# Tuning a nanobody against a DUF5678 protein

The target was a DUF5678 domain-containing protein from a Candidatus Lokiarchaeota archaeon. Its modelled binding site combined helices with a neighbouring strand and offered both nonpolar and charged side chains.

Target sequence: MDILNELGVDENRLTEIVKIHDESIRWMYENKKEIQELYAGKFIAIYNNEVIANHVNKTILFNKLKEKYSPQEVEEIFIDFINPKGYILIL

Starting nanobody: QVQLQESGGGLVQAGGSLRLSCAASGSIFSFAYMGWYRQAPGKQREFVAISLSTGTAYAGSVKGRFTISRDNAKNTVYLQMNSLEPEDTAVYYCNVYRGSQYYWGQGTQVTVSA

In silico complex, binder last:
């Protein structure tokens, strides 16, 4: 998916999205123990320092987000996979 | 601190292909942004491709020829470059954004001969 073309964002908007995602990552790491306990083996979506959705399948998760949130809100959502406890996937 | 190492550059004939790699140091990391830029002699560094958690984007001049992808290990990003043209000759840099700052690799030279 070509998110810049689909979303029509300019350079300033992209910078803002990146900063929002970076804050979500910072928040995720500050809460890593709890998030690992709750969401191991799942994709999570983070928005406004909250896990707003999760699913084992990233495509299903993303489609659900697009149904519920505006395009602008979807730009600001950060999605990541939470590795299962005691499991490291090396590819 | 994040350290980035590009590899995969070299000399190739027009119409050929190269695959660039960018490996981030340390354990698996989440990044808000991973990207490829290039700088030709005498020109400013220009955007080539980016990857966000929800998608990818390309400069118009490379769309359809270049593909950015990320390894499931999440510490390596790739740039598959097909149908290379002499105007693609440049030093290619990867970058990431993490912890409120950008990190840049040292660059890898790509030279496309006619």
């Amino acid at each position: 998916m070509d998110i810049l073309n689909e979303l029509g964002v300019d350079e300033n908007r992209l910078t803002e999205i990146v900063k929002i995602h970076d804050e979500s990552i910072r928040w995720m790491y500050e809460n890593k123990k709890e998030i690992q306990e709750l969401y191991a083996g799942k994709f999570i979506a983070i928005y406004n320092n909250e896990v707003i959705a999760n699913h084992v399948n990233k495509t299903i998760l993303f489609n659900k987000l697009k149904e519920k949130y505006s395009p602008q809100e979807v730009e600001e959502i950060f999605i990541d996979f939470i590795n299962p406890k005691g499991y490291i996937l090396i590819l | 601190q994040v350290q980035l190492q590009e590899s995969g550059g070299g000399l190739v004939q027009a119409g050929g292909s190269l695959r660039l790699s960018c490996a981030a140091s340390g354990s698996i990391f989440s990044f808000a942004y991973m990207g490829w830029y290039r700088q030709a002699p005498g020109k400013q560094r220009e955007f080539v491709a980016i990857s966000l958690s929800t998608g990818t984007a390309y400069a118009g001049s490379v769309k359809g020829r270049f593909t950015i992808s990320r390894d499931n290990a999440k510490n390596t990003v790739y740039l598959q470059m097909n149908s290379l043209e002499p105007e693609d000759t440049a030093v290619y840099y990867c970058n990431v954004y993490r912890g409120s700052q950008y990190y840049w690799g040292q660059g890898t030279q790509v030279t496309v001969s006619a």

All structures and binding outcomes here were computed rather than measured. Residues are numbered sequentially along each chain, not by an antibody scheme.

Initially, the binder's CDR1 loop placed Ala32 against target Val18, His21 and Asp22. In CDR2, Ser53 lay against target strand residues Phe78 and Ile79. In CDR3, the backbones of Gly99 and Ser100 hydrogen-bonded to target Asp22. This design served as the baseline until a variant bettered it.

## Ser30→Glu + Tyr102→Leu

The predicted interface with Ser30→Glu + Tyr102→Leu was far worse than the baseline's. Binder Ser30 in CDR1 had rested against target Ile25 and hydrogen-bonded to Asp80, whereas Tyr102 in CDR3 had no steady partner. The variant could not be placed reliably. Glutamate may have repelled target Asp80, but neither change was tested alone.

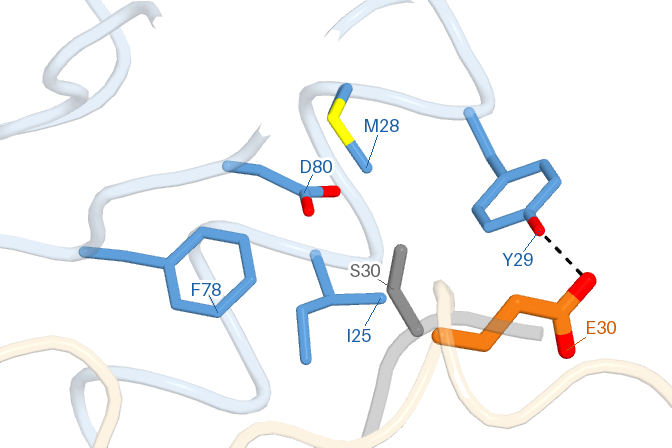
Ser30→Glu near target Ile25 and Asp80, with the old side chain gray, the new one orange and target residues blue. In every panel, a dashed line is a polar contact in that particular model; the discussion ignores those that don't recur across predictions.

## Leu52→Ala + Thr56→Trp

Leu52→Ala + Thr56→Trp appeared to leave predicted affinity much lower. Within CDR2, Leu52 had only grazed target Leu14 and Val18, and Thr56 had made no lasting contact. No dependable binding arrangement emerged, a loss those sparse contacts did not explain.

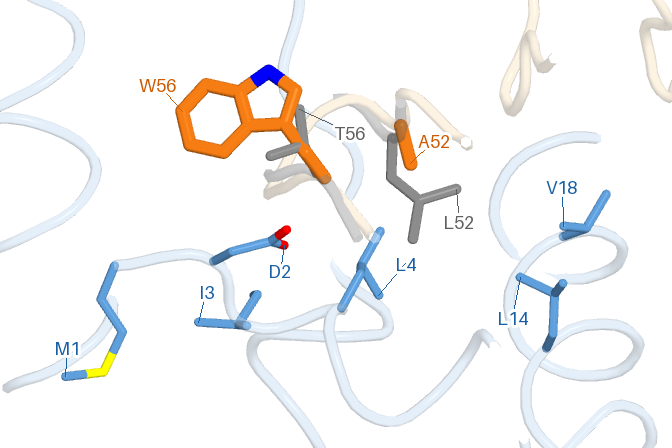
Leu52→Ala + Thr56→Trp with target Ile3, Leu4, Leu14 and Val18.

## Ala32→Lys + Tyr97→Leu

The computed consequence of Ala32→Lys + Tyr97→Leu was a large loss in binding. Binder Ala32 and CDR3's Tyr97 had both lain against target Val18 and Asp22, and the variant's position was uncertain. Crowding by the long lysine, loss of the aromatic ring, or both could have been responsible.

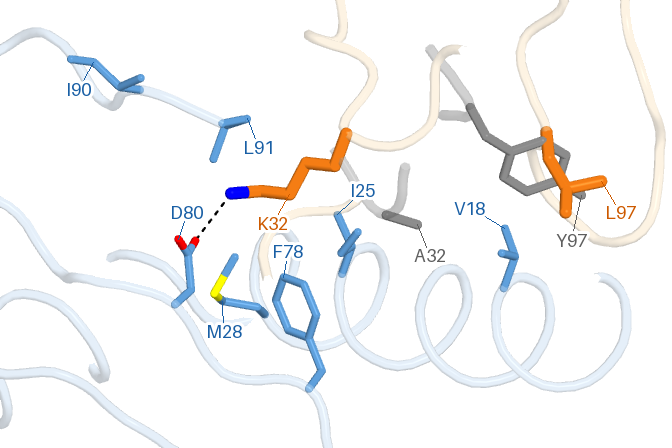
Ala32→Lys + Tyr97→Leu with target Val18, Ile25, Phe78 and Asp80.

## Tyr33→Lys

Predicted binding after Tyr33→Lys was far worse than the baseline's. This CDR1 tyrosine had covered target Val18, and no convincing complex formed without it. A flexible, charged side chain was probably a poor partner for the nonpolar valine.

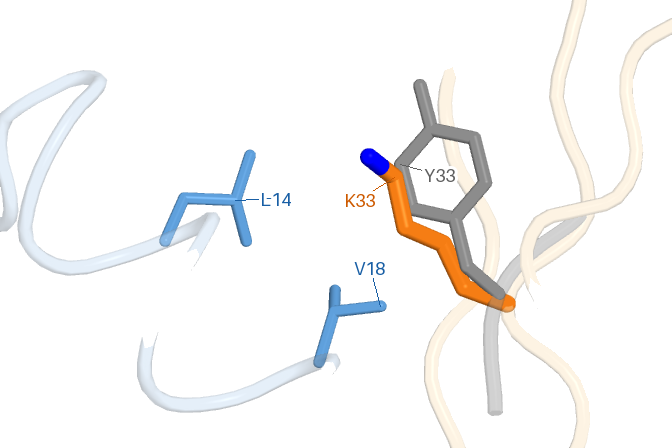
Tyr33→Lys overlaid on the baseline pose, near target Leu14 and Val18.

## Tyr58→Asn + Arg98→Met

With Tyr58→Asn + Arg98→Met, modelled binding suffered greatly. Binder Tyr58 in CDR2 had lacked a consistent contact, while Arg98 in CDR3 had leaned on target Ile25. The variant had no reliable placement. The contacts made the arginine change the likelier cause, without establishing it.

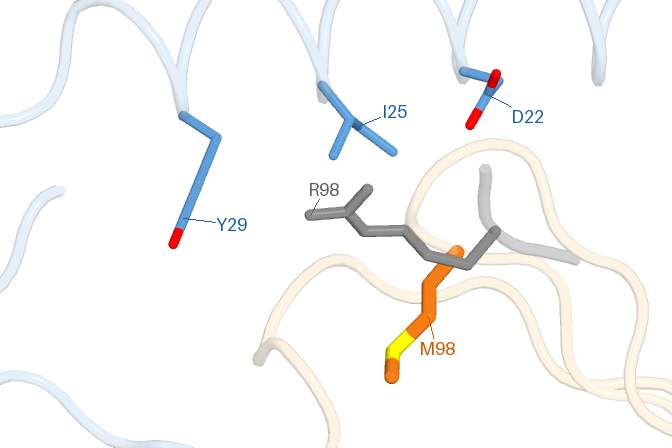
Arg98→Met with target Asp22, Ile25 and Tyr29.

## Ala57→Gly + Arg98→Ser

Ala57→Gly + Arg98→Ser was expected to make binding neither appreciably stronger nor weaker. The binder shifted, and its previously unengaged CDR2 position 57 brushed target Leu4. Ser98 gave up the arginine's packing against target Ile25 and only grazed Asp22, while binder Leu52 settled against target Leu14, perhaps compensating. Arginine thus seemed dispensable in this setting, but the baseline was kept.

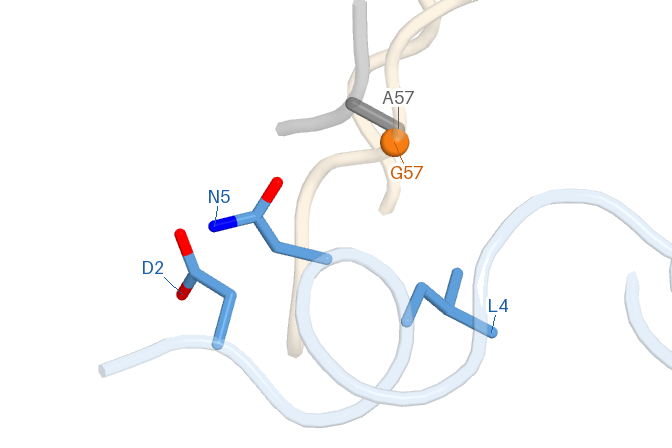
Ala57→Gly with target Asp2, Leu4 and Asn5.

## Phe29→Tyr + Tyr58→Asn

The predicted interface with Phe29→Tyr + Tyr58→Asn was better than the baseline's. In CDR1, Phe29 had scarcely reached the target's own Tyr29, whereas the new tyrosine packed against it. Binder Asn58 gained a light touch on target Glu6. Closer aromatic packing plausibly helped, although the two contributions were not separated. Both changes entered the baseline.

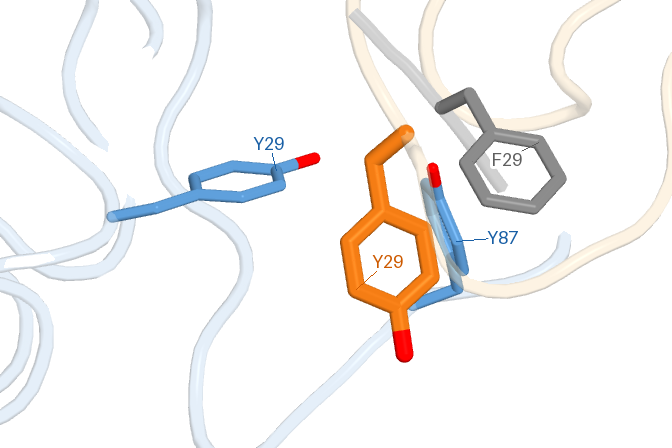
Binder Phe29→Tyr with target Tyr29 and Tyr87.

## Ser30→Gly + Leu52→Ser

Ser30→Gly + Leu52→Ser seemed to leave computed affinity far lower. Glycine removed the side chain at a position that had met target Ile25 and Asp80. Serine replaced a leucine loosely bordered by target Leu7, Leu14, Ile17 and Val18, a greasy neighbourhood probably ill suited to a small polar group. The resulting complex was poorly defined.

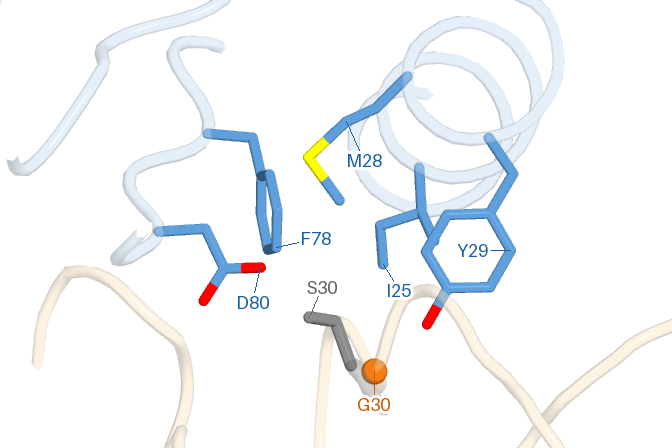
Ser30→Gly overlaid on the baseline pose, near target Ile25 and Asp80.

## Ser30→Thr + Gly55→Leu

Ser30→Thr + Gly55→Leu brought a predicted gain in binding. Thr30 lost the hydrogen bond to target Asp80 and only skimmed Ile25, but Leu55 in CDR2 packed against target Leu7, where glycine had made no steady contact. Binder Leu52 also gained target His21, while binder Ala32 lost Asp22. Added hydrophobic contact may have outweighed the losses. Both changes were carried forward.

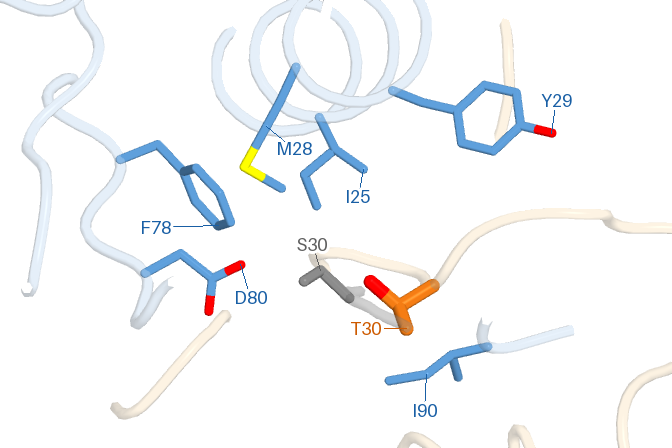
Ser30→Thr with target Ile25, Phe78 and Asp80.

## Tyr102→Asn

Modelled binding after Tyr102→Asn fell far below the baseline's. By this stage, binder Tyr102 both packed against target Thr15 and hydrogen-bonded to it. Asparagine did neither, probably because it was too short. Binder Leu52 and Tyr97 also lost target His21 and Lys19, respectively. New contacts, including hydrogen bonds from binder Thr30 and Asn72 to target Asp80, did not compensate.

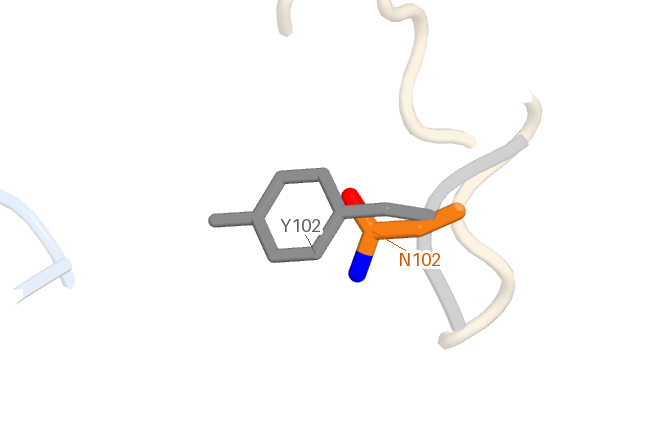
Tyr102→Asn with the baseline binder overlaid on the variant's pose and no target residue near enough to draw.

## Tyr97→Thr

With Tyr97→Thr, predicted binding suffered severely. The tyrosine had spanned target Val18, Lys19 and Asp22, and the variant found no trustworthy arrangement. Threonine presumably could not reach across that turn of helix.

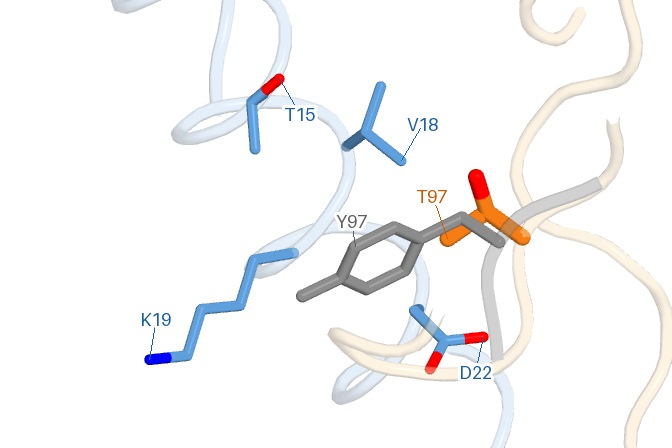
Tyr97→Thr overlaid on the baseline pose, near target Val18, Lys19 and Asp22.

## Thr30→Met + Leu52→Ser

There was reason to expect much weaker binding from Thr30→Met + Leu52→Ser. Binder Thr30 had only brushed target Ile25, but Leu52 had been seated against target Val18 and His21. The variant's placement was unresolved. Losing the leucine's packing was a plausible cause, though methionine's bulk might also have mattered.

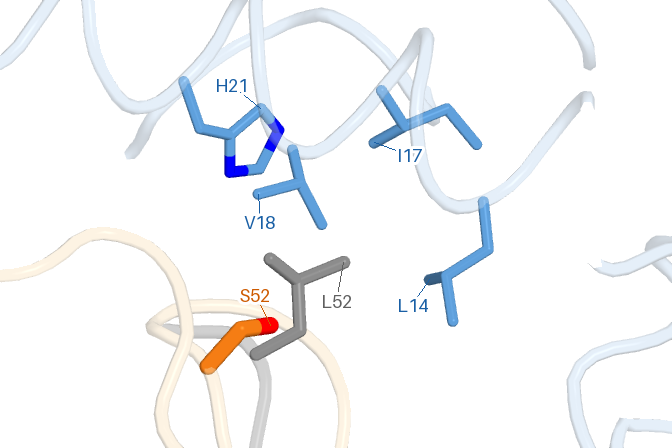
Leu52→Ser overlaid on the baseline pose, near target Leu14, Ile17, Val18 and His21.

## Tyr33→Val + Ala57→Trp

The computed interface with Tyr33→Val + Ala57→Trp was far poorer than the baseline's. Val33 kept contact with target Val18, while Trp57 met target Leu14 instead of alanine's partner, Leu7. The binder shifted, gaining packing through CDR1 and CDR2. However, its Tyr97 lost target Lys19 and Asp22, and its Tyr102 lost the hydrogen bond to Thr15, suggesting that the CDR3 contacts were worth more.

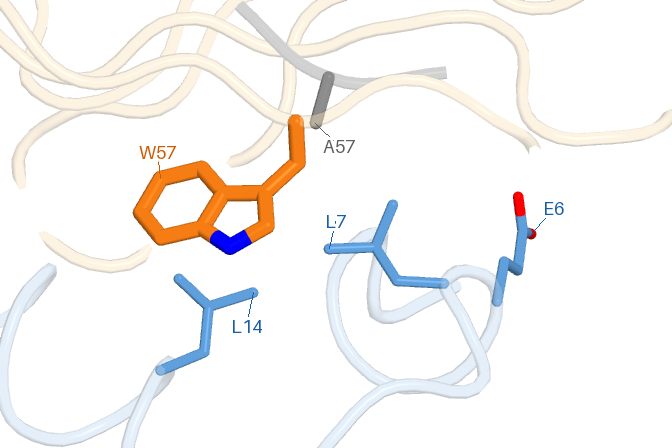
Ala57→Trp with target Glu6, Leu7 and Leu14.

## Phe31→Val + Tyr97→Phe

Phe31→Val + Tyr97→Phe appeared to lower predicted affinity sharply. Phe31 in CDR1 had made only glancing contact with target Ile25, whereas Tyr97 had covered target Val18, Lys19 and Asp22. No reliable complex resulted. The tyrosine's hydroxyl may have mattered, or Phe31 may have supported its loop's shape.

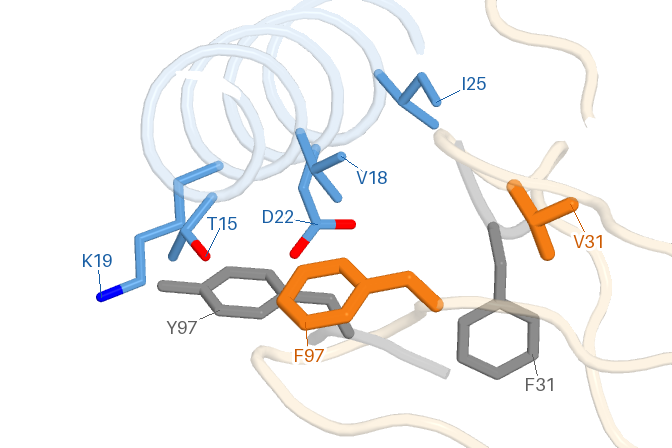
Phe31→Val + Tyr97→Phe with target Val18, Lys19, Asp22 and Ile25.

## Ile28→Thr

Predicted binding after Ile28→Thr was better than the baseline's. This CDR1 isoleucine had packed against target Tyr29, which threonine only grazed, so the contacts did not explain the gain. A smaller, more polar residue may simply have suited the loop. The change was kept.

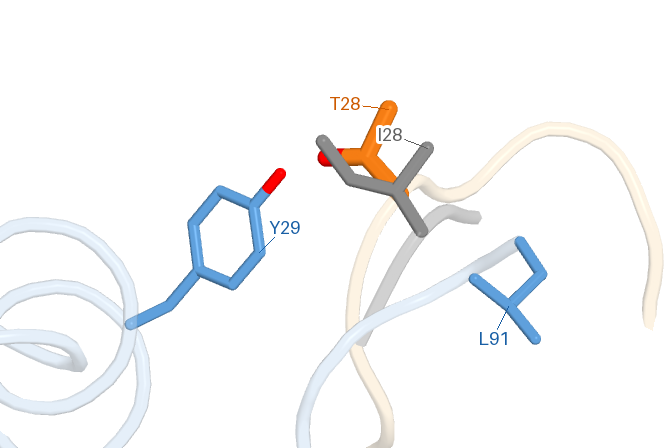
Ile28→Thr with target Tyr29 and Leu91.

## Tyr33→Phe + Leu52→Asn

With Tyr33→Phe + Leu52→Asn, computed binding suffered heavily. Phe33 retained target Val18 and added His21, while Asn52 exchanged packing against both for a hydrogen bond to His21. The binder moved, gaining CDR2 hydrogen bonds to target Lys58 and Ile79 but losing CDR1 packing against His21, Arg26 and Phe78. The new polar contacts apparently could not replace the earlier fit, and the baseline stood.

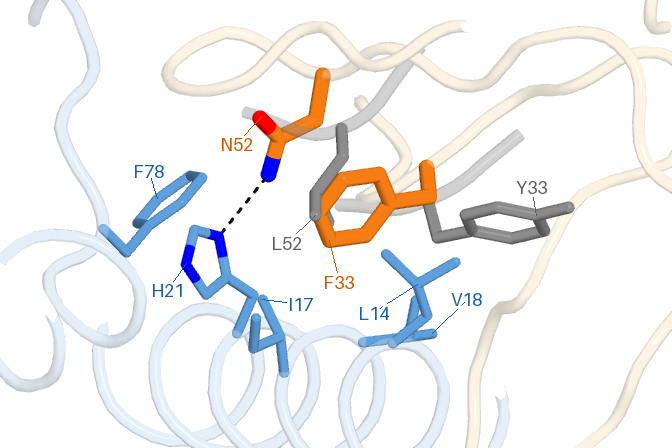
Tyr33→Phe + Leu52→Asn with target Val18, His21 and Phe78.

## The best design and what the predictions favored

The best design combined Ile28→Thr + Phe29→Tyr + Ser30→Thr + Gly55→Leu + Tyr58→Asn. Its interface was modelled with confidence, and its predicted binding was far better than the starting design's.

Final nanobody: QVQLQESGGGLVQAGGSLRLSCAASGSTYTFAYMGWYRQAPGKQREFVAISLSTLTANAGSVKGRFTISRDNAKNTVYLQMNSLEPEDTAVYYCNVYRGSQYYWGQGTQVTVSA

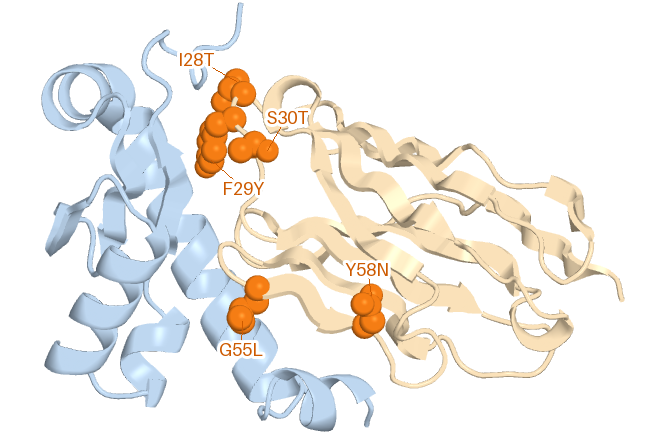
The whole final complex, with the target pale blue, the binder pale orange and side chains that differ from the start as orange spheres.

The predictions favored a binder that covered the target helix around Val18 with large side chains. Single changes gave the clearest support to three binder tyrosines: Tyr33 against target Val18, Tyr97 across Val18, Lys19 and Asp22, and Tyr102 against Thr15. Paired changes suggested keeping a nonpolar Leu52 against target Val18 and His21, and a small Ala32 against His21 and Phe78. Target Asp22 took a backbone hydrogen bond from binder Gly99 and a salt bridge from Arg98, although an earlier variant had tolerated serine there.

Around this core, the models favored an aromatic binder Tyr29 against target Ile25, Arg26 and Tyr29. Nonpolar binder Phe47, Ile50 and Ala57 covered the target patch of Ile3, Leu7 and Leu14, while the small Ser53 and Thr54 met the target strand.

The predictions argued against replacing the three core tyrosines with short or charged residues. Less certainly, because the changes came in pairs, they disfavored a small or polar residue at binder position 52, glutamate, glycine or methionine at 30, and tryptophan at 56 or 57. Extra hydrogen bonds elsewhere did not rescue predicted binding once packing along the central helix had been lost.